Scientist: Which surface does this antibody Fv cover on its target, a DUF1330 domain-containing protein from Gammaproteobacteria?

The target is: MPAFLIVHSKLTDADAFEHYVKAAGPSLERYQGTYLLGGSLSEVLEGSHDKDRTVIFQFPSIEDAKSWYQSEEYRSVKPLREHTGAFDFVLVNSF

The starting design is: VH: QVQLQQPGAELVRPGASVKLSCKASGYTSNFYEVNWFKQRPDQGLEWIGRIIAGEDLIHYNQKFKDKAILTVDRSSSTAYMQLSSLTSEDSAVYYCTRDDLLPPDDVDGEYWGQGTSVTVSS VL: DVVMTQTPLSLPVSLGDQASISCRSSQTVDPSDLFDDLHWYLQKPGQSPKLLIYKISNRASGVPDRFSGSGSGTDFTLKISRVEAEDLGVYFCSQDYDNTITFGGGTKLEIK

Predicted starting complex, target first:
């Protein structure tokens, strides 16, 4: 069952965030993460939402996604994301 | 094999704009970076800027911030650079490069397009 | 702003000679920083640049072992142990620093 990592963000330092983006790719690939889509907020149609960017990655399973997030490969680059913005990392199974 | 296709030449008038293309083939990612470079005869290379497709992150060399606009069409695997308000100083060969970020490219190299020769003449 | 200075501007050699090209950066290269790297490129006549050496001393795929890179801090050297005709062209050093890329002015390697 594929799993999806949904990342909502609001950036405060795009240049520093770029460093993180370029460093994180190898960690995702090791766990068979793939880029699915990304976009910017148009409007909130219902409910509340405090981020203005969304990127979605796909993994073969929820276990692959969890293993990635807890991996040394990812944890070594995660500090590059600190102070670059606000992030919601949401992991969902497919139905 | 991976390739970056650029038009060989563009002839443009001063004050006009031109939109240069860089079409990738043999790449499998929708998450990648493209860099653009300028080279004038008897001069070195200058980096113009970079766009990361998939995150909409763009970083310009300060020298080119008011000259160049970088865009990407991921559905056609084509990167674009628009140069505006052209003068003779813009006559140069312009190169593109691409590195895939997910999956990442090989560590030992990025591929360069063959370059587009832009000539600004009256 | 990073400034890269290459010497010499022109380097005439005989085939089989050793060649040495120098690159100096105004910004110290920290090899422990993932985003602070020094590279070397070769641009043969009529061609686009091609990566030769990345991260100071690593040869790119397909680059002969007669090419070697070395250096630290602000001073870097590219050496060619035995120059061959296919080595002719313009050599550039570059530094990736703080999301920017800066090139040296180039060194033209030519046969006498």
């Amino acid at each position: 069952m594929p799993a999806f990592l949904i990342v909502h963000s609001k950036l405060t330092d795009a240049d520093a965030f770029e460093h993180y983006v370029k460093a994180a790719g190898p960690s995702l690939e090791r766990y068979q993460g793939t880029y699915l889509l990304g976009g910017s907020l148009s409007e909130v149609l219902e409910g509340s939402h405090d981020k203005d960017r969304t990127v979605i990655f796909q993994f073969p399973s929820i276990e692959d996604a969890k293993s990635w997030y807890q991996s040394e490969e990812y944890r070594s680059v995660k500090p590059l994301r600190e102070h670059t913005g606000a992030f919601d990392f949401v992991l969902v199974n497919s139905f | 094999q991976v390739q970056l296709q650029q038009p060989g030449a563009e002839l443009v008038r001063p004050g006009a704009s031109v939109k240069l293309s860089c079409k990738a083939s043999g790449y499998t990612s929708n998450f990648y970076e493209v860099n653009w470079f300028k080279q004038r005869p008897d001069q070195g290379l200058e980096w113009i800027g970079r766009i990361i497709a998939g995150e909409d992150l763009i970083h310009y060399n300060q020298k080119f911030k008011d000259k160049a606009i970088l865009t990407v069409d991921r559905s056609s695997s084509t990167a674009y650079m628009q140069l505006s308000s052209l003068t003779s100083e813009d006559s140069a060969v312009y190169y593109c490069t691409r590195d895939d970020l997910l999956p990442p490219d090989d560590v030992d190299g990025e591929y360069w397009g063959q370059g587009t020769s832009v000539t600004v003449s009256s | 702003d990073v400034v890269m200075t290459q010497t010499p501007l022109s380097l005439p050699v005989s085939l089989g000679d050793q060649a040495s090209i120098s690159c100096r950066s105004s910004q110290t290269v920290d090899p422990s920083d993932l985003f602070d790297d020094l590279h070397w490129y070769l641009q043969k006549p009529g061609q686009s640049p091609k990566l030769l050496i990345y991260k100071i001393s690593n040869r790119a795929s397909g680059v002969p072992d007669r090419f070697s890179g070395s250096g630290s801090g602000t001073d870097f050297t590219l050496k060619i142990s035995r120059v061959e005709a296919e080595d002719l062209g313009v050599y550039f050093c570059s530094q990736d620093y703080d999301n920017t890329i800066t090139f040296g002015g180039g060194t033209k390697l030519e046969i006498k």

Colleague: Mainly a helical stretch, target Ala14 to Arg30, and neighbouring strands bearing Tyr35, Arg53 and Phe57. Numbering is sequential along each chain, without an antibody scheme. The structures and the effect of every swap are inferred by computation, not measured.

Scientist: Does heavy-chain R50Q+I52V+E55K hold the target more firmly than the starting design?

Colleague: No, far less firmly, by prediction. Originally, heavy-chain Arg50 and Glu55 form salt bridges with target Glu18 and Arg53, while heavy-chain Ile52 lies against the helix. This candidate cannot be placed reliably, but it plausibly loses both bridges and puts lysine beside a positive charge.

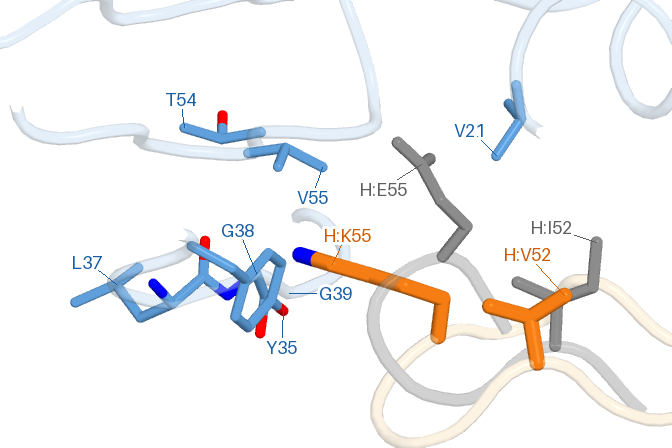
Heavy-chain E55K and I52V are overlaid on the earlier pose near target Val21, Tyr35 and Val55, with old side chains gray, new ones orange and target residues blue. Throughout, dashed lines are the polar contacts of just the one model drawn; a bond that most other predictions lack is treated as absent in the text.

Scientist: Which way does binding move with heavy-chain L57Y plus light-chain F35Y+N99Y?

Colleague: Sharply downward, in the prediction. Heavy-chain Leu57 rests on target Phe17, Glu18 and Val21, and both light-chain residues meet target His19. The tyrosines may crowd these sites, though there is no dependable structure to confirm it.

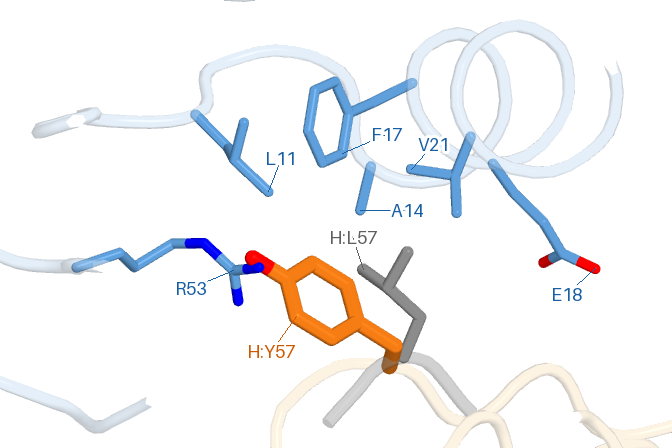
Heavy-chain L57Y is overlaid on the earlier pose near target Phe17, Glu18 and Val21.

Scientist: Should heavy-chain G54W+P104R plus light-chain F35L enhance or reduce affinity?

Colleague: It is expected to do neither, so the starting design stays. Heavy-chain Trp54 trades glycine's backbone hydrogen bond to target Tyr35 for broad packing around that residue. Heavy-chain Arg104 gives up target Pro26, and light-chain Leu35 keeps only target His19. Gains and losses may cancel.

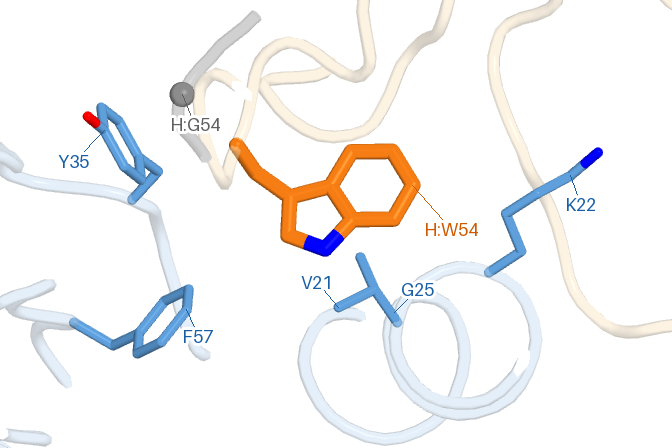
Heavy-chain G54W is shown with target Val21, Tyr35 and Phe57.

Scientist: Is the target held more firmly with heavy-chain E33S+E55V plus light-chain N99Q?

Colleague: No, predicted binding is much weaker, and the binder's placement is uncertain. The swaps remove the acids that pair with target Lys22 and Arg53, a likely cost, and lengthen the amide that bonds to target Asp15 and His19.

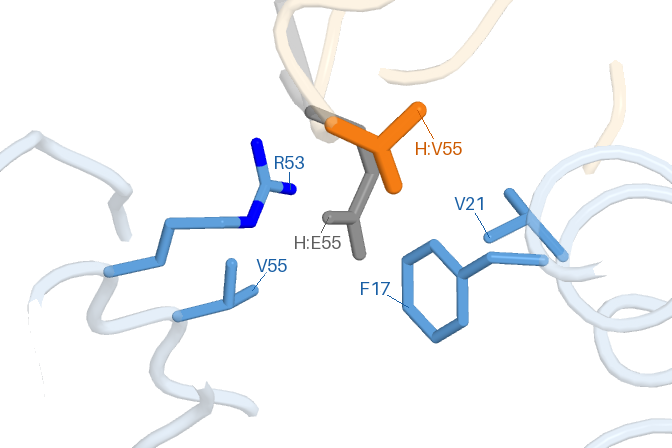
Heavy-chain E55V is overlaid on the earlier pose near target Phe17, Val21 and Arg53.

Scientist: What direction does binding take with heavy-chain I52L+L102M+P104N?

Colleague: Upward: predicted binding improves, making this the running best. In CDR-H3, flexible heavy-chain Met102 keeps target Gly25, Leu28, Thr34 and Phe57, leaves Tyr35, and reaches Glu29 and Gly33. Heavy-chain Asn104 meets target Glu29 instead of Pro26, while heavy-chain Leu52 keeps target Glu18 and Val21 but drops Lys22. No swap can be credited alone.

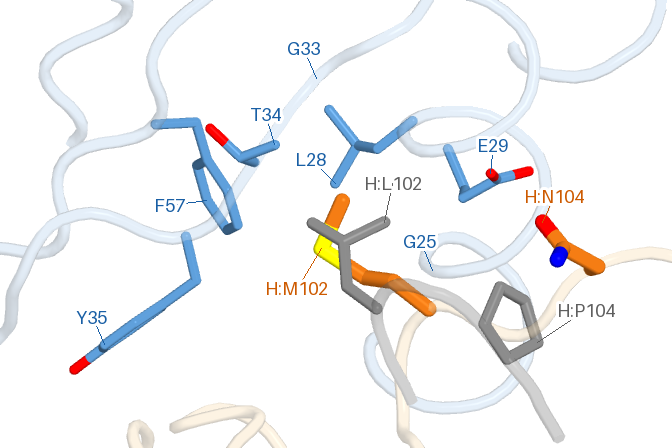
Heavy-chain L102M and P104N are shown with target Gly25, Leu28, Glu29 and Phe57.

Scientist: On that background, is heavy-chain E33D+M102N plus light-chain L34F enhancing or reducing?

Colleague: It is expected to be strongly reducing. Heavy-chain Asp33 retains the bridge to target Lys22, and light-chain Phe34 settles against target Ala23. However, heavy-chain Asn102 only grazes the patch around target Leu28, suggesting that it is too short and polar to replace methionine.

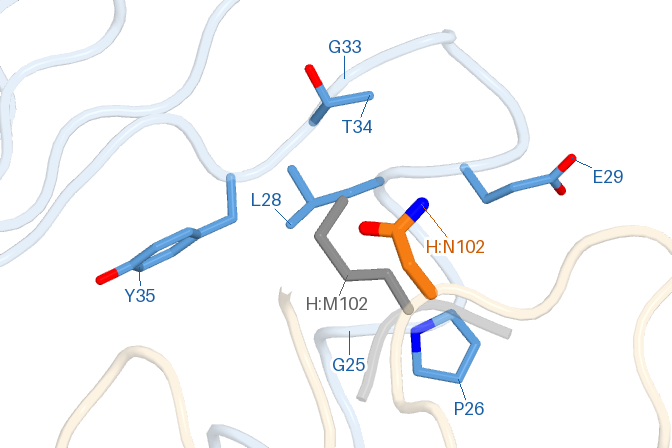
Heavy-chain M102N is shown with target Gly25, Leu28 and Thr34.

Scientist: Does heavy-chain E33Y+L52Y plus light-chain F35H grip more firmly than the running best?

Colleague: No, the modelled grip is far weaker. Neither tyrosine finds a lasting contact, so their positions lose the bridge to target Lys22 and the packing against Glu18 and Val21. Light-chain His35 merely brushes target His19 and lacks phenylalanine's contact with target Leu80.

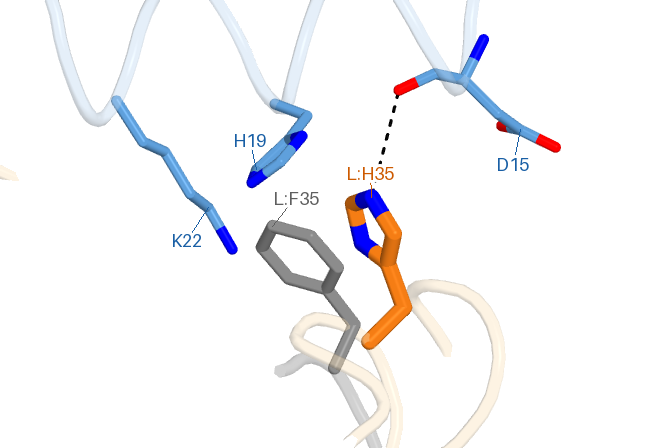
Light-chain F35H is shown near target Asp15, His19 and Lys22, with the old binder overlaid on the new pose.

Scientist: Which way does heavy-chain R50F alone shift binding?

Colleague: Steeply downward, as computed. Phenylalanine lies against target Glu18 and Lys22 but cannot replace arginine's salt bridge to Glu18. Losing that polar partner apparently outweighs removing a positive charge from beside target Lys22.

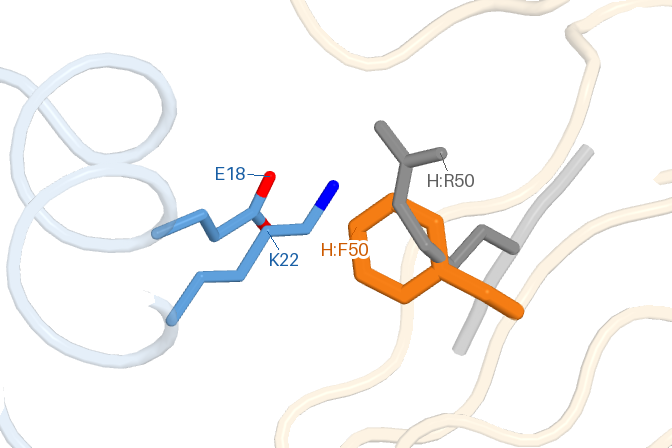
Heavy-chain R50F is shown with target Glu18 and Lys22.

Scientist: Would heavy-chain F31M+L57H+P103L raise or lower affinity?

Colleague: It is expected to lower it greatly. Heavy-chain His57 gains a hydrogen bond to target Glu18 but leaves Phe17. Heavy-chain Met31 loses target Val21, and heavy-chain Leu103 scarcely reaches target Pro26. The new bond probably cannot repay the lost nonpolar packing.

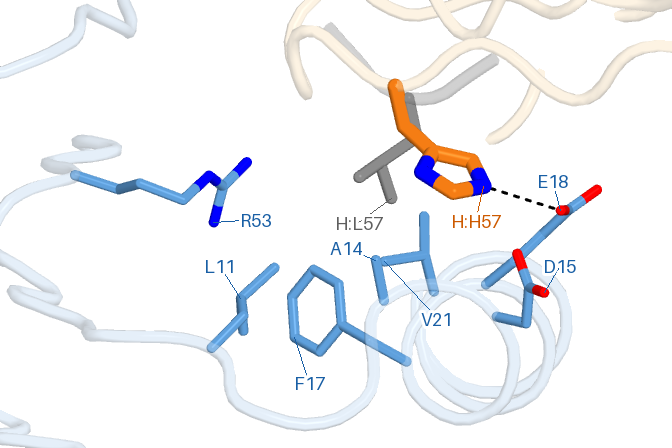
Heavy-chain L57H is shown with target Ala14, Phe17 and Glu18.

Scientist: I'm curious whether heavy-chain G54N leaves the target more firmly bound.

Colleague: No, much less firmly in the model. Asparagine touches target Tyr35 but loses glycine's backbone hydrogen bond to it. Glycine may permit a loop shape that suits this bond. The earlier tryptophan also loses it, but perhaps compensates with wider packing.

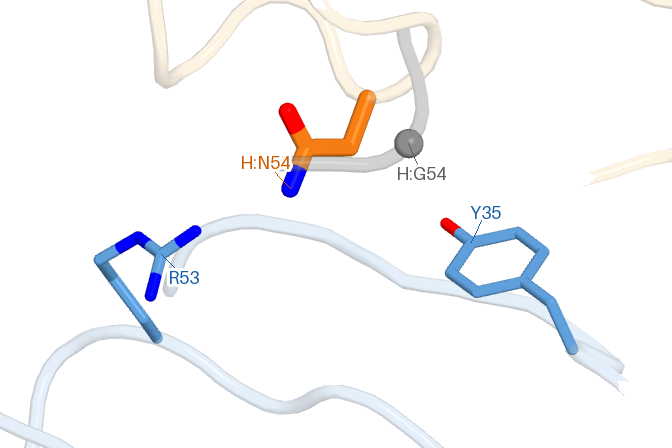
Heavy-chain G54N is shown with target Tyr35 and Arg53.

Scientist: And the direction for heavy-chain L52R?

Colleague: Downward, with a large predicted loss. Arginine adds a salt bridge and a hydrogen bond to target Glu18, but abandons leucine's contact with target Val21 and sits near positive Lys22. A hydrophobic side chain seems to suit this spot better.

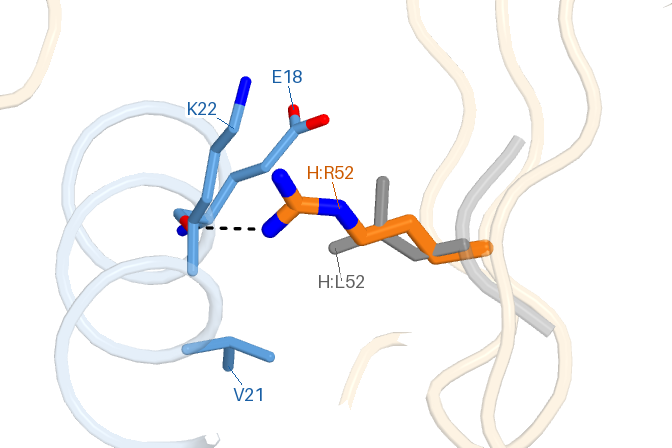
Heavy-chain L52R is shown with target Glu18, Val21 and Lys22.

Scientist: Is heavy-chain F31Y affinity-enhancing or affinity-reducing?

Colleague: It is expected to be enhancing, and it joins the running best. This CDR-H1 ring stays against target Tyr35 and Phe57 while losing Val21. No new hydrogen bond appears for the hydroxyl, so the contacts do not explain the gain.

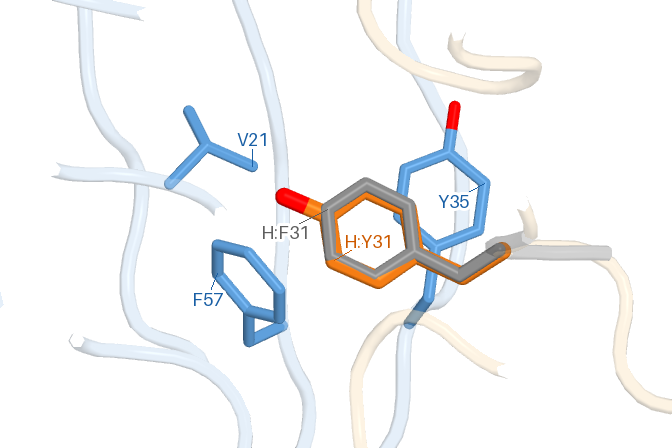
Heavy-chain F31Y is shown with target Val21, Tyr35 and Phe57.

Scientist: Does heavy-chain E33G+L52H plus light-chain F35N tighten the hold?

Colleague: No, the predicted hold loosens greatly. Heavy-chain Gly33 cannot bridge to target Lys22, and heavy-chain His52 keeps only target Val21. Light-chain Asn35 hydrogen-bonds to target His19 but gives up Ala23 and Leu80, nonpolar neighbours that probably suit phenylalanine better.

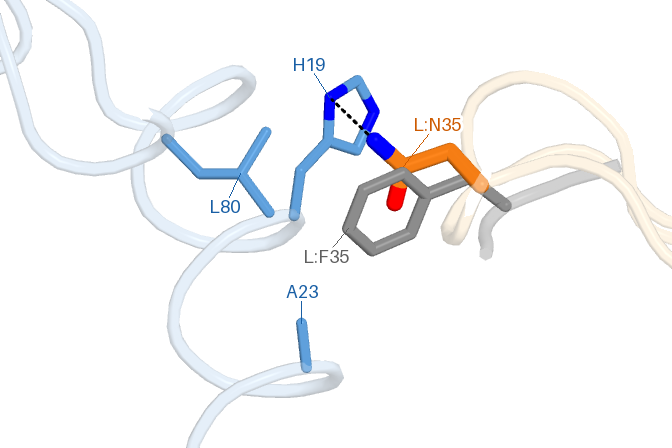
Light-chain F35N is shown with target His19, Ala23 and Leu80.

Scientist: Where does binding go with heavy-chain R50Y+P103S plus light-chain D98G?

Colleague: Upward, by prediction, and all three swaps carry forward. Heavy-chain Tyr50 replaces the salt bridge to target Glu18 with a hydrogen bond and lies against Lys22 without repulsion. Light-chain Gly98 bonds through its backbone to target Lys22, whereas aspartate only skims His19. Heavy-chain Ser103 largely releases target Pro26, whose backbone now bonds to heavy-chain Asn104. Given the phenylalanine result, tyrosine's hydroxyl may matter, though this candidate does not isolate it.

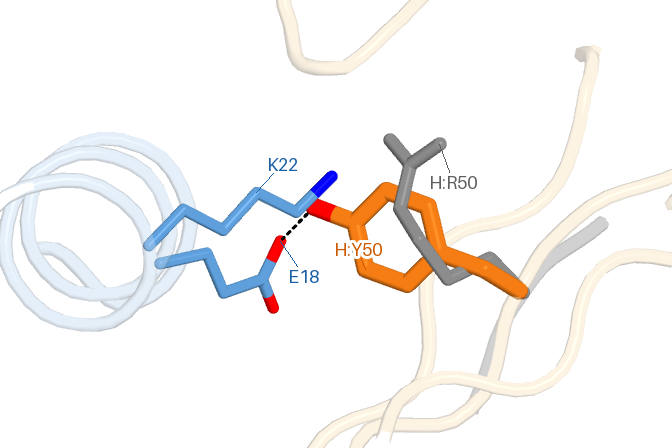
Heavy-chain R50Y is shown with target Glu18 and Lys22.

Scientist: Should heavy-chain G54E+I58P+N104E enhance affinity or reduce it?

Colleague: A large reduction is expected, with no trustworthy pose. In the running best, heavy-chain Asn104 hydrogen-bonds to target Pro26, Glu29 and Arg30, and glutamate there might repel Glu29. The other swaps could distort CDR-H2, which supplies the backbone bond to target Tyr35.

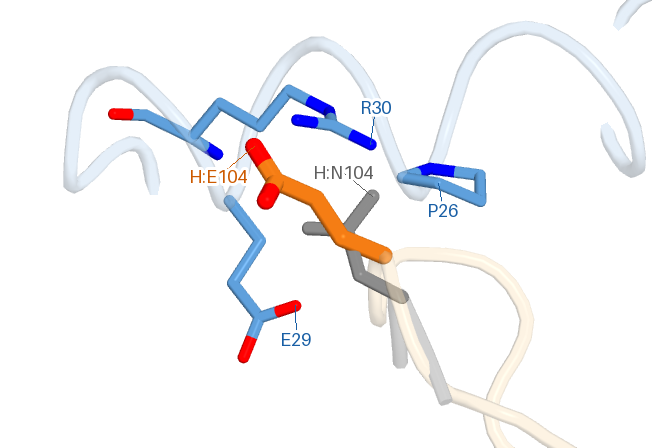
Heavy-chain N104E is overlaid on the earlier pose near target Pro26, Glu29 and Arg30.

Scientist: Does heavy-chain N30S+Y50F+L101P bind more firmly than the running best?

Colleague: No, far less firmly, as modelled. Heavy-chain Phe50 loses the hydrogen bond to target Glu18 and the contact with Lys22, again suggesting a role for the hydroxyl. Heavy-chain Ser30 still meets target Tyr35. Heavy-chain Pro101, like the leucine, makes little contact, but may reshape its loop, since heavy-chain Met102 loses target Gly25 and Gly33.

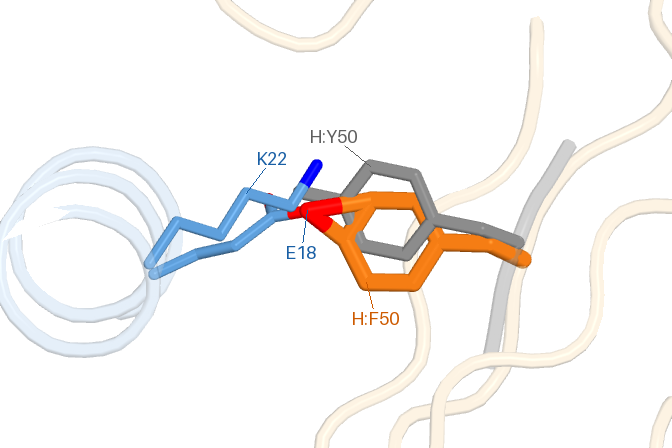
Heavy-chain Y50F is shown with target Glu18 and Lys22.

Scientist: Which design comes out best overall?

Colleague: The one with heavy-chain F31Y+R50Y+I52L+L102M+P103S+P104N and light-chain D98G. It is predicted to bind far better than the start, with a confidently modelled interface.

Its sequence is: VH: QVQLQQPGAELVRPGASVKLSCKASGYTSNYYEVNWFKQRPDQGLEWIGYILAGEDLIHYNQKFKDKAILTVDRSSSTAYMQLSSLTSEDSAVYYCTRDDLMSNDDVDGEYWGQGTSVTVSS VL: DVVMTQTPLSLPVSLGDQASISCRSSQTVDPSDLFDDLHWYLQKPGQSPKLLIYKISNRASGVPDRFSGSGSGTDFTLKISRVEAEDLGVYFCSQDYGNTITFGGGTKLEIK

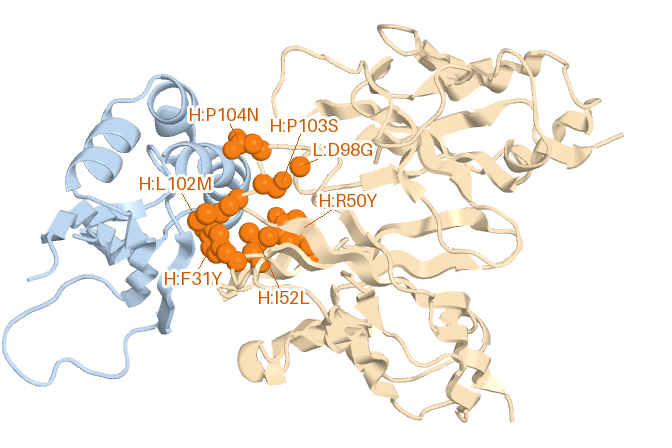
The whole final complex is shown with the target pale blue, the binder pale orange and side chains that differ from the start as orange spheres.

Scientist: So what does this target want from a binder?

Colleague: The predictions favor partners for its charges: acidic heavy-chain Glu33 and Glu55 for target Lys22 and Arg53, and a hydrogen-bond donor such as heavy-chain Tyr50 for target Glu18.

For packing, they favor aromatic heavy-chain Tyr31 against target Tyr35 and Phe57, aliphatic heavy-chain Leu52 and Leu57 along the helix, long, nonpolar heavy-chain Met102 beside target Leu28, and light-chain Phe35 across target His19, Ala23 and Leu80. Heavy-chain Gly54 and light-chain Gly98 add backbone hydrogen bonds, while heavy-chain His59 and Asn104 and light-chain Asn99 supply polar contacts along the helix.

They disfavor phenylalanine at heavy-chain position 50, arginine at 52 and asparagine at 54, each tried alone. Less certainly, because those swaps come in groups, they also disfavor removing either acid or trading hydrophobic packing for small polar side chains.